User: The target is a DUF4936 family protein from Pseudomonadota, possibly just one domain of it.

Target sequence: MTDLYVYYRVARPRLTEARAAAAAVLDTMAASSGVTGTLHQRADDALTWMEVYRNIPDADPFLVTLDAAVDAAGLMACLDGERHVERFILCA

Starting minibinder sequence: SLLEEVLEIIKELPGSSPNRVIAAIVVAVGERLPGSKYYQRVVNLVMDFKKAKKKTDDPEKKRELFEKFLEQVVEVIKEEEEEEEQQ

Reply: Every structure and binding outcome discussed here is computed, not measured.

User: The first round is V27I. The binder's V27, on helix 2, packs against the target's T28 and A68. Is the substitution predicted to be good or bad for binding?

Reply: Bad, so the starting design remains the reference. I27 keeps the target's A68 but trades T28 for A69. The extra carbon may fit less well against this alanine-rich helix.

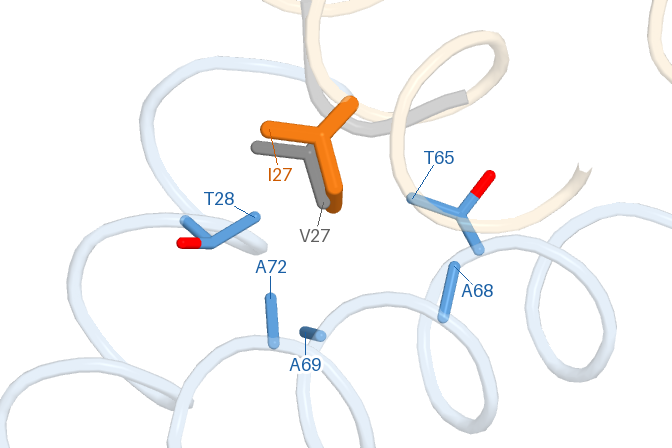
V27I near target T28, A68 and A69, with the old side chain gray, the new one orange and target residues blue. These views use one predicted model apiece and draw its polar contacts as dashes; the text counts only contacts that most of the models share.

User: The binder's A23, also on helix 2, rests against the target's A68 and D71. Can A23S be regarded as beneficial in the model?

Reply: Yes, the predicted gain is large, and this design becomes the reference. S23 keeps that packing and adds a hydrogen bond to the target's D71. Serine probably suits the site because it offers the carboxylate a hydroxyl while taking little extra room.

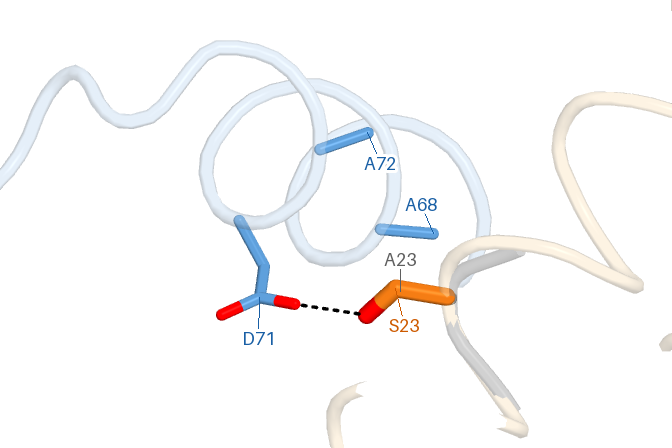
A23S beside target A68, D71 and A72.

User: Next come R20N and S23M together. On binder helix 2, R20 forms a salt bridge with the target's D71, while S23 hydrogen-bonds to it and touches A68. Is the pair expected to weaken binding?

Reply: Yes, severely, and the reference stands. The model cannot place this binder reliably. Asparagine lacks arginine's charge and methionine lacks serine's hydroxyl, so the target's D71 probably loses its polar partners, though this round cannot divide the blame.

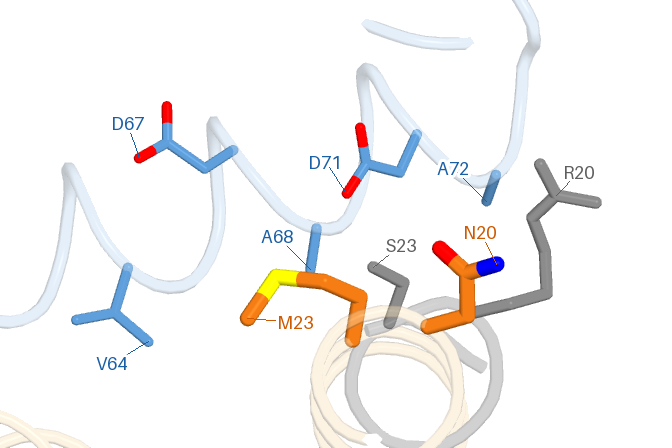
R20N and S23M near target D67, A68 and D71.

User: Give a predicted verdict on R20V alone, replacing the arginine that pairs with the target's D71: tighter, looser or the same?

Reply: Much looser, so the binder keeps R20. V20 makes no lasting contact with the target. A short, uncharged side chain cannot form the salt bridge, and that loss is the likely cause.

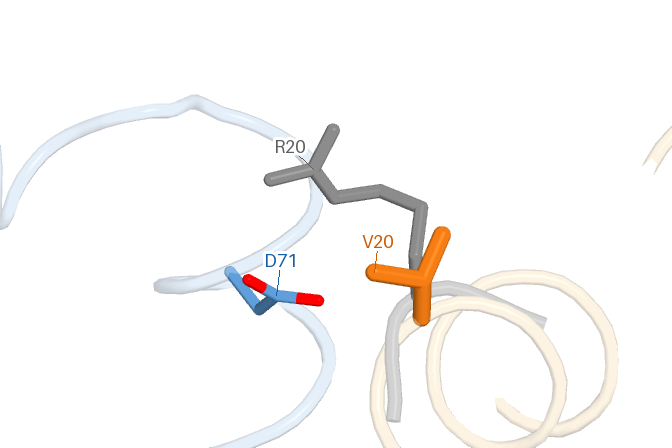
R20V with target D71.

User: The binder's V26 packs against the target's T65 and A68, and its V46, on helix 3, against the target's V64. Would V26M with V46A be predicted to damage the interface?

Reply: Yes, binding likely suffers badly, and both valines stay. No dependable bound arrangement emerges. Methionine may crowd the target helix, while alanine may leave a gap over the target's V64; either or both could be responsible.

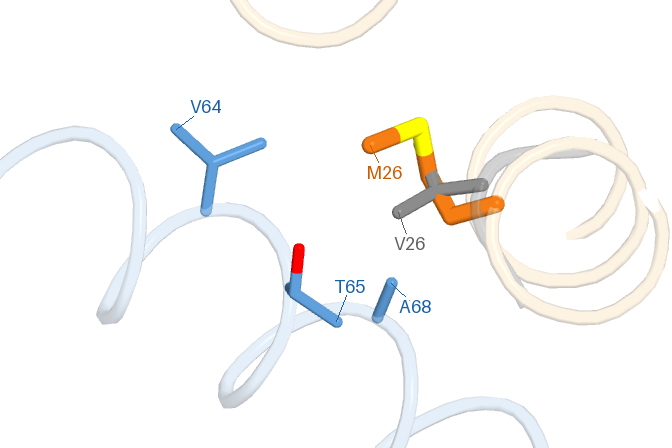
V26M, overlaid on the earlier design's pose, with target V64, T65 and A68.

User: Now S23M by itself, replacing the serine that touches the target's A68 and bonds to D71. Relative to the reference, would it be expected to raise or lower binding?

Reply: Lower it sharply, most likely, so S23 stays. The binder's placement becomes uncertain even with R20 present. Alanine also lacks a hydroxyl yet gives a defined complex, which suggests that methionine's bulk is a problem beyond the missing hydrogen bond.

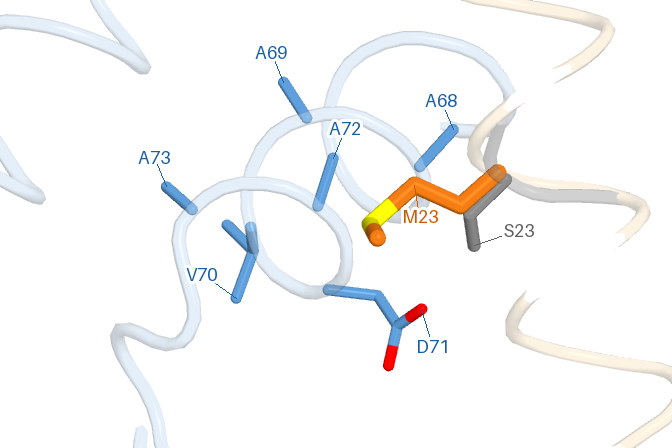
S23M, overlaid on the earlier design's pose, near target A68, D71 and A72.

User: Another round pairs S23W with E31K on helix 2. The binder's S23 meets the target's A68 and D71, whereas its E31 has no stable target contact. Good or bad for predicted binding?

Reply: Very bad, and neither is kept. The model finds no convincing way to dock the variant. Tryptophan is the likelier culprit, since even methionine seems too large there, but the charge reversal at binder position 31 is not tested separately.

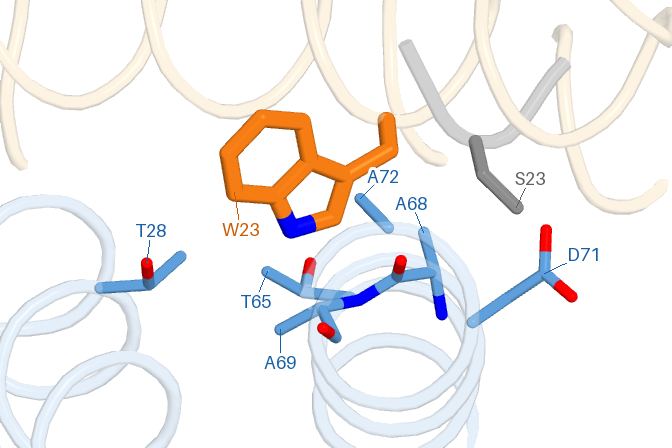
S23W near target A68, A69, D71 and A72.

User: The binder's P34 sits in the loop between helices 2 and 3, against the target's S32. Does P34R count as beneficial in the predictions?

Reply: No, it is predicted to be strongly detrimental, and proline stays. With no trustworthy complex to inspect, the reason is tentative. Proline may hold the loop in shape and present a compact surface, which a long, flexible, charged arginine would not.

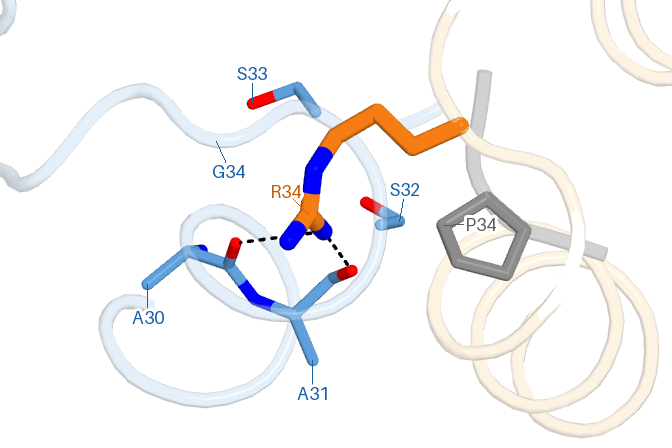
P34R near target A31, S32 and S33.

User: Consider R20K with N44Y. The binder's R20 makes the salt bridge to the target's D71, and its N44, on helix 3, has no consistent target contact. Do these weaken computed binding?

Reply: No, predicted binding looks about the same, so the reference is unchanged. K20 packs against the target's D71 and preserves the salt bridge, while Y44 hydrogen-bonds to D58 in a target loop. Set beside R20V, this suggests that a long, positive side chain is what matters at position 20. A small loss from one substitution could still mask a gain from the other.

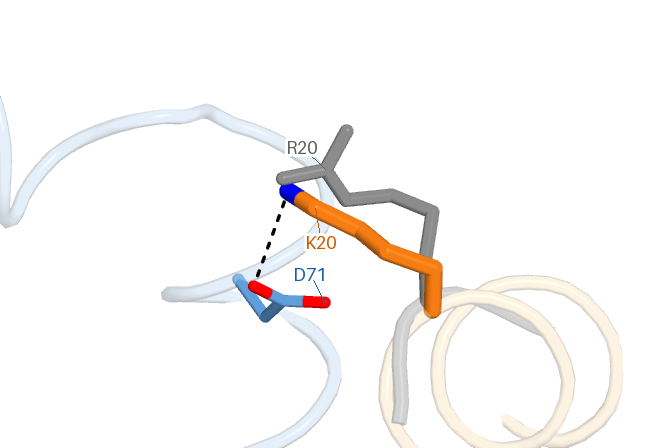
R20K with target D71.

User: On binder helix 2, G30 only grazes the target's A31 and S32, and E31 makes no steady contact. What is the predicted verdict on G30H with E31R: tighter, looser or the same?

Reply: Far looser, and both are dropped. The binding mode is no longer well defined. Glycine may let the helices approach closely, leaving no room for a histidine ring. However, both variants that make binder position 31 positive fare poorly, so that charge cannot be ruled out.

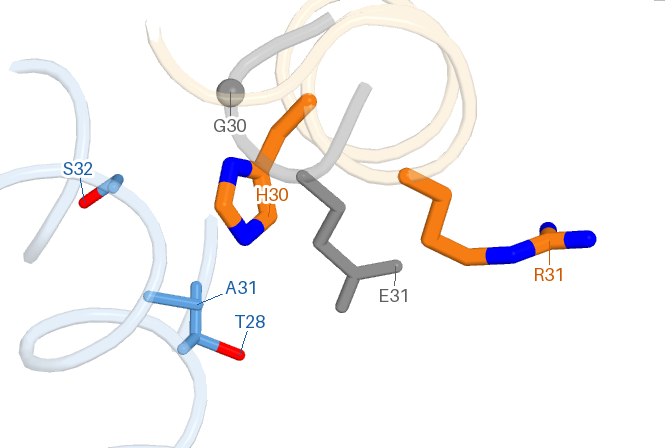
G30H and E31R near target T28, A31 and S32.

User: The binder's V43, on helix 3, packs against the target's P61 and V64. Can you tell me whether V43Y damages the modelled interface?

Reply: Yes, binding likely suffers greatly, so the reference holds. The model gives no reliable position for the binder. A broad, rigid ring is probably too much for the space against this nonpolar patch.

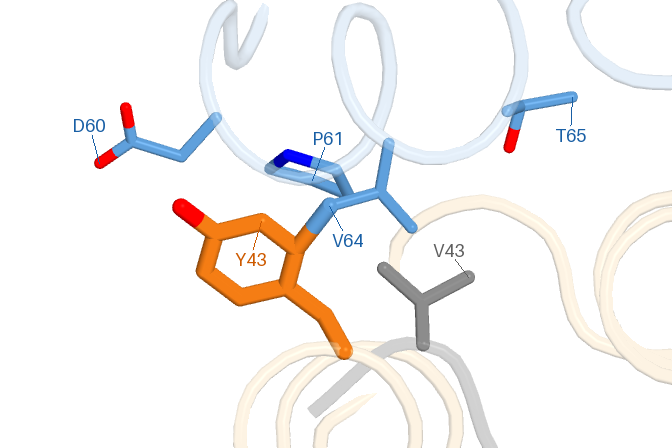
V43Y near target D60, P61, V64 and T65.

User: Now V43L comes with N44Y. The binder's V43 lies against the target's P61 and V64, and its N44 has no regular partner on the target. Would the pair be expected to raise or lower binding?

Reply: Raise it, most likely, by a clear margin, and both substitutions join S23 in the new reference. L43 keeps valine's contacts, while Y44 hydrogen-bonds to the target's D58 and packs on P61. The binder's Y39 also gains packing against the target's S32. Leucine may fill the space better as tyrosine extends the interface, but neither is tested alone, so the credit belongs to the pair.

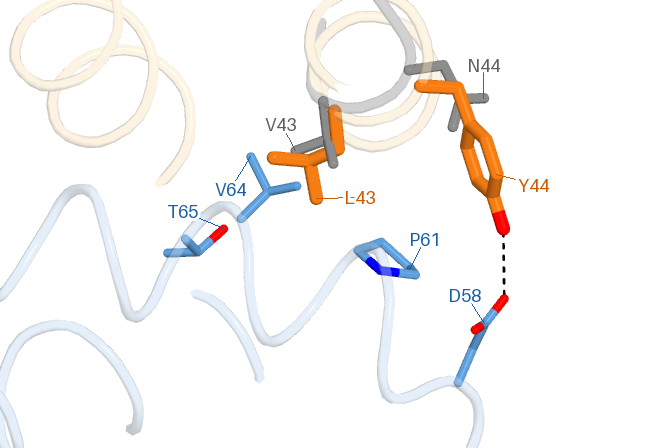
V43L and N44Y with target D58, P61, V64 and T65.

User: That Y39, on binder helix 3, hydrogen-bonds to the target's T65 as well as packing on S32. Is Y39L good or bad for predicted binding?

Reply: Bad by a wide margin, so tyrosine stays. L39 loses the hydrogen bond and merely brushes the target's S32. The site appears to need tyrosine's reach and hydroxyl to engage these small polar residues.

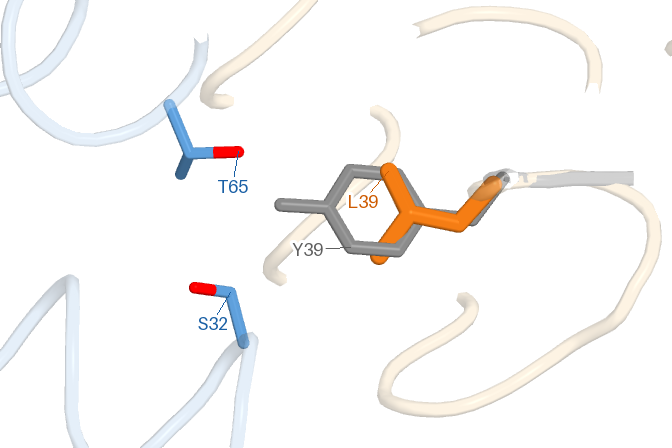
Y39L with target S32 and T65.

User: In the reference, the binder's V27 packs against the target's A68, and its V46 against the target's V64. Can V27I with V46L be expected to benefit engagement?

Reply: No, the pair is predicted to be highly detrimental, and the valines remain. I27 and L46 touch the same target residues as before, so the contacts do not explain the drop. V27I alone is already unfavorable in the starting design, and added bulk at position 46 may compound it, though that is not isolated.

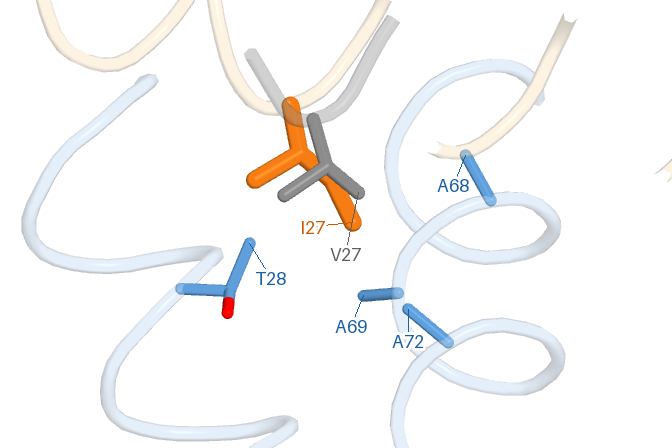
V27I near target T28, A68, A69 and A72.

User: The binder's V74, on helix 4, makes no sustained target contact. Does V74I weaken binding in the model?

Reply: No, predicted binding looks unaffected, and the reference keeps valine. I74 does not engage the target either. The same substitution that is costly at position 27 seems harmless away from the interface.

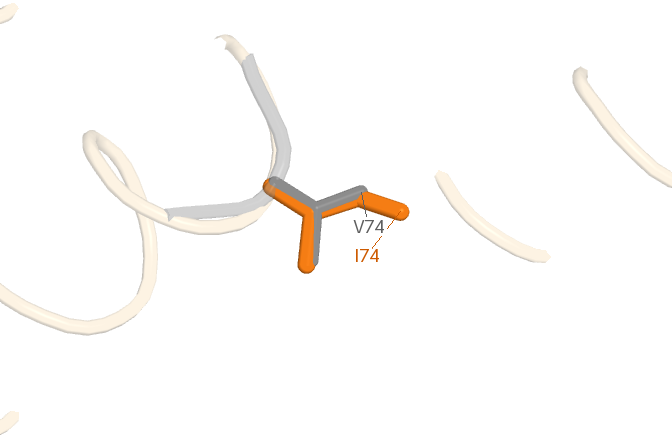
V74I, with no target residue close enough to be drawn.

User: Neither the binder's P14 on helix 1 nor its E83 on helix 4 holds a contact with the target. For P14S with E83D, is predicted binding tighter, looser or the same?

Reply: About the same, and neither is carried forward. S14 and D83 likewise make no persistent target contact, which probably explains why the changes matter so little.

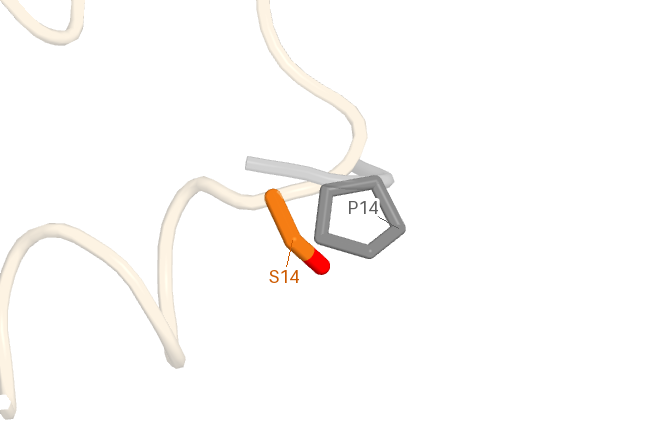
P14S, with no target residue near enough to show.

User: The binder's L43 packs against the target's P61 and V64. Would L43F be expected to damage the interface?

Reply: Yes, binding likely suffers heavily, so leucine stays. The model cannot settle on a bound arrangement. Phenylalanine fares poorly just as tyrosine does, which points to the ring's size and shape as the problem, more than tyrosine's hydroxyl.

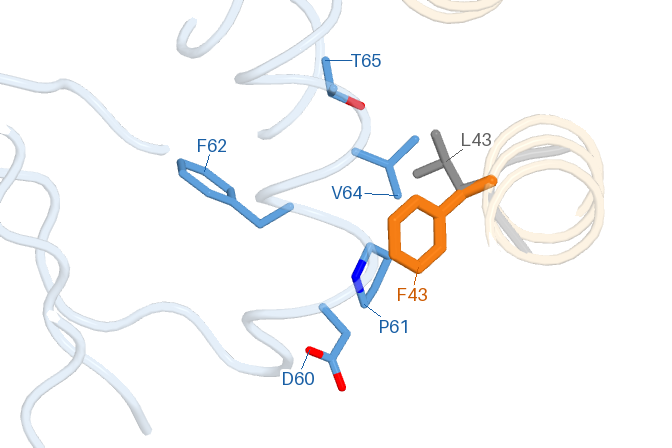
L43F, overlaid on the earlier design's pose, near target P61, V64 and T65.

User: The binder's Q40, on helix 3, makes only glancing contact with the target's P61. Relative to the reference, should Q40N raise or lower predicted binding?

Reply: Neither; it would likely leave binding unchanged, and Q40 is retained. N40 skims the target's P61 in the same way, so the length of this polar side chain seems unimportant at the rim.

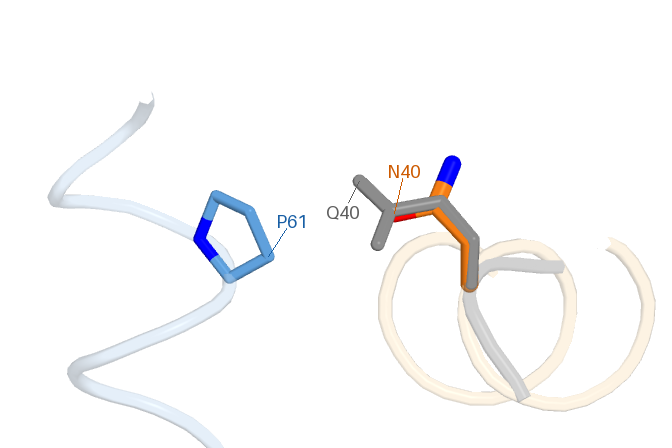
Q40N with target P61.

User: Which design comes out best overall, and what does this target want from a binder?

Reply: The best carries A23S, V43L and N44Y. It is predicted to bind far better than the starting design, with a confidently modelled interface.

Final sequence: SLLEEVLEIIKELPGSSPNRVISAIVVAVGERLPGSKYYQRVLYLVMDFKKAKKKTDDPEKKRELFEKFLEQVVEVIKEEEEEEEQQ

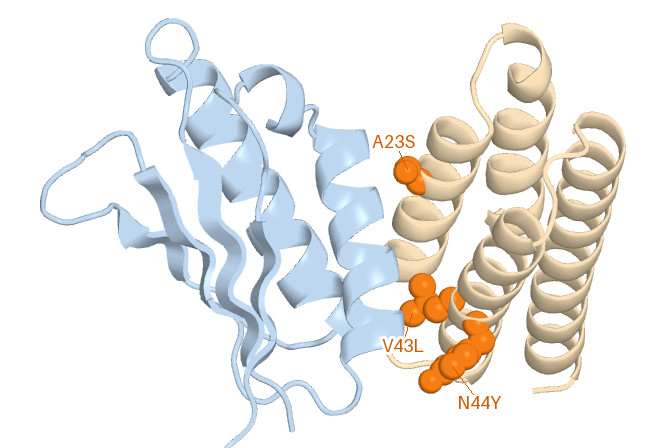
The final complex, with the target pale blue, the binder pale orange and the side chains that differ from the start as orange spheres.

The predictions favor polar partners for the target's D71: a long, positive side chain at binder position 20, either arginine or probably lysine, and a small hydrogen-bond donor, serine, at 23. Along the target's P61, V64, T65 and A68, they favor modest aliphatic side chains, with valine at binder positions 26, 27 and 46 and leucine at 43. The binder's M47 also packs against the target's D60, P61 and V64, but is never varied.

Around that center, the predictions favor the binder's P34 against the target's S32, its Y39 reaching S32 and T65, and, together with L43, its Y44 reaching D58 and P61. They argue against removing the positive charge at 20, adding bulk at 23 or 27, placing an aromatic ring at 43, or giving up P34 or Y39. Changes at binder positions 26, 30, 31 and 46 also look risky, although they appear only in combinations.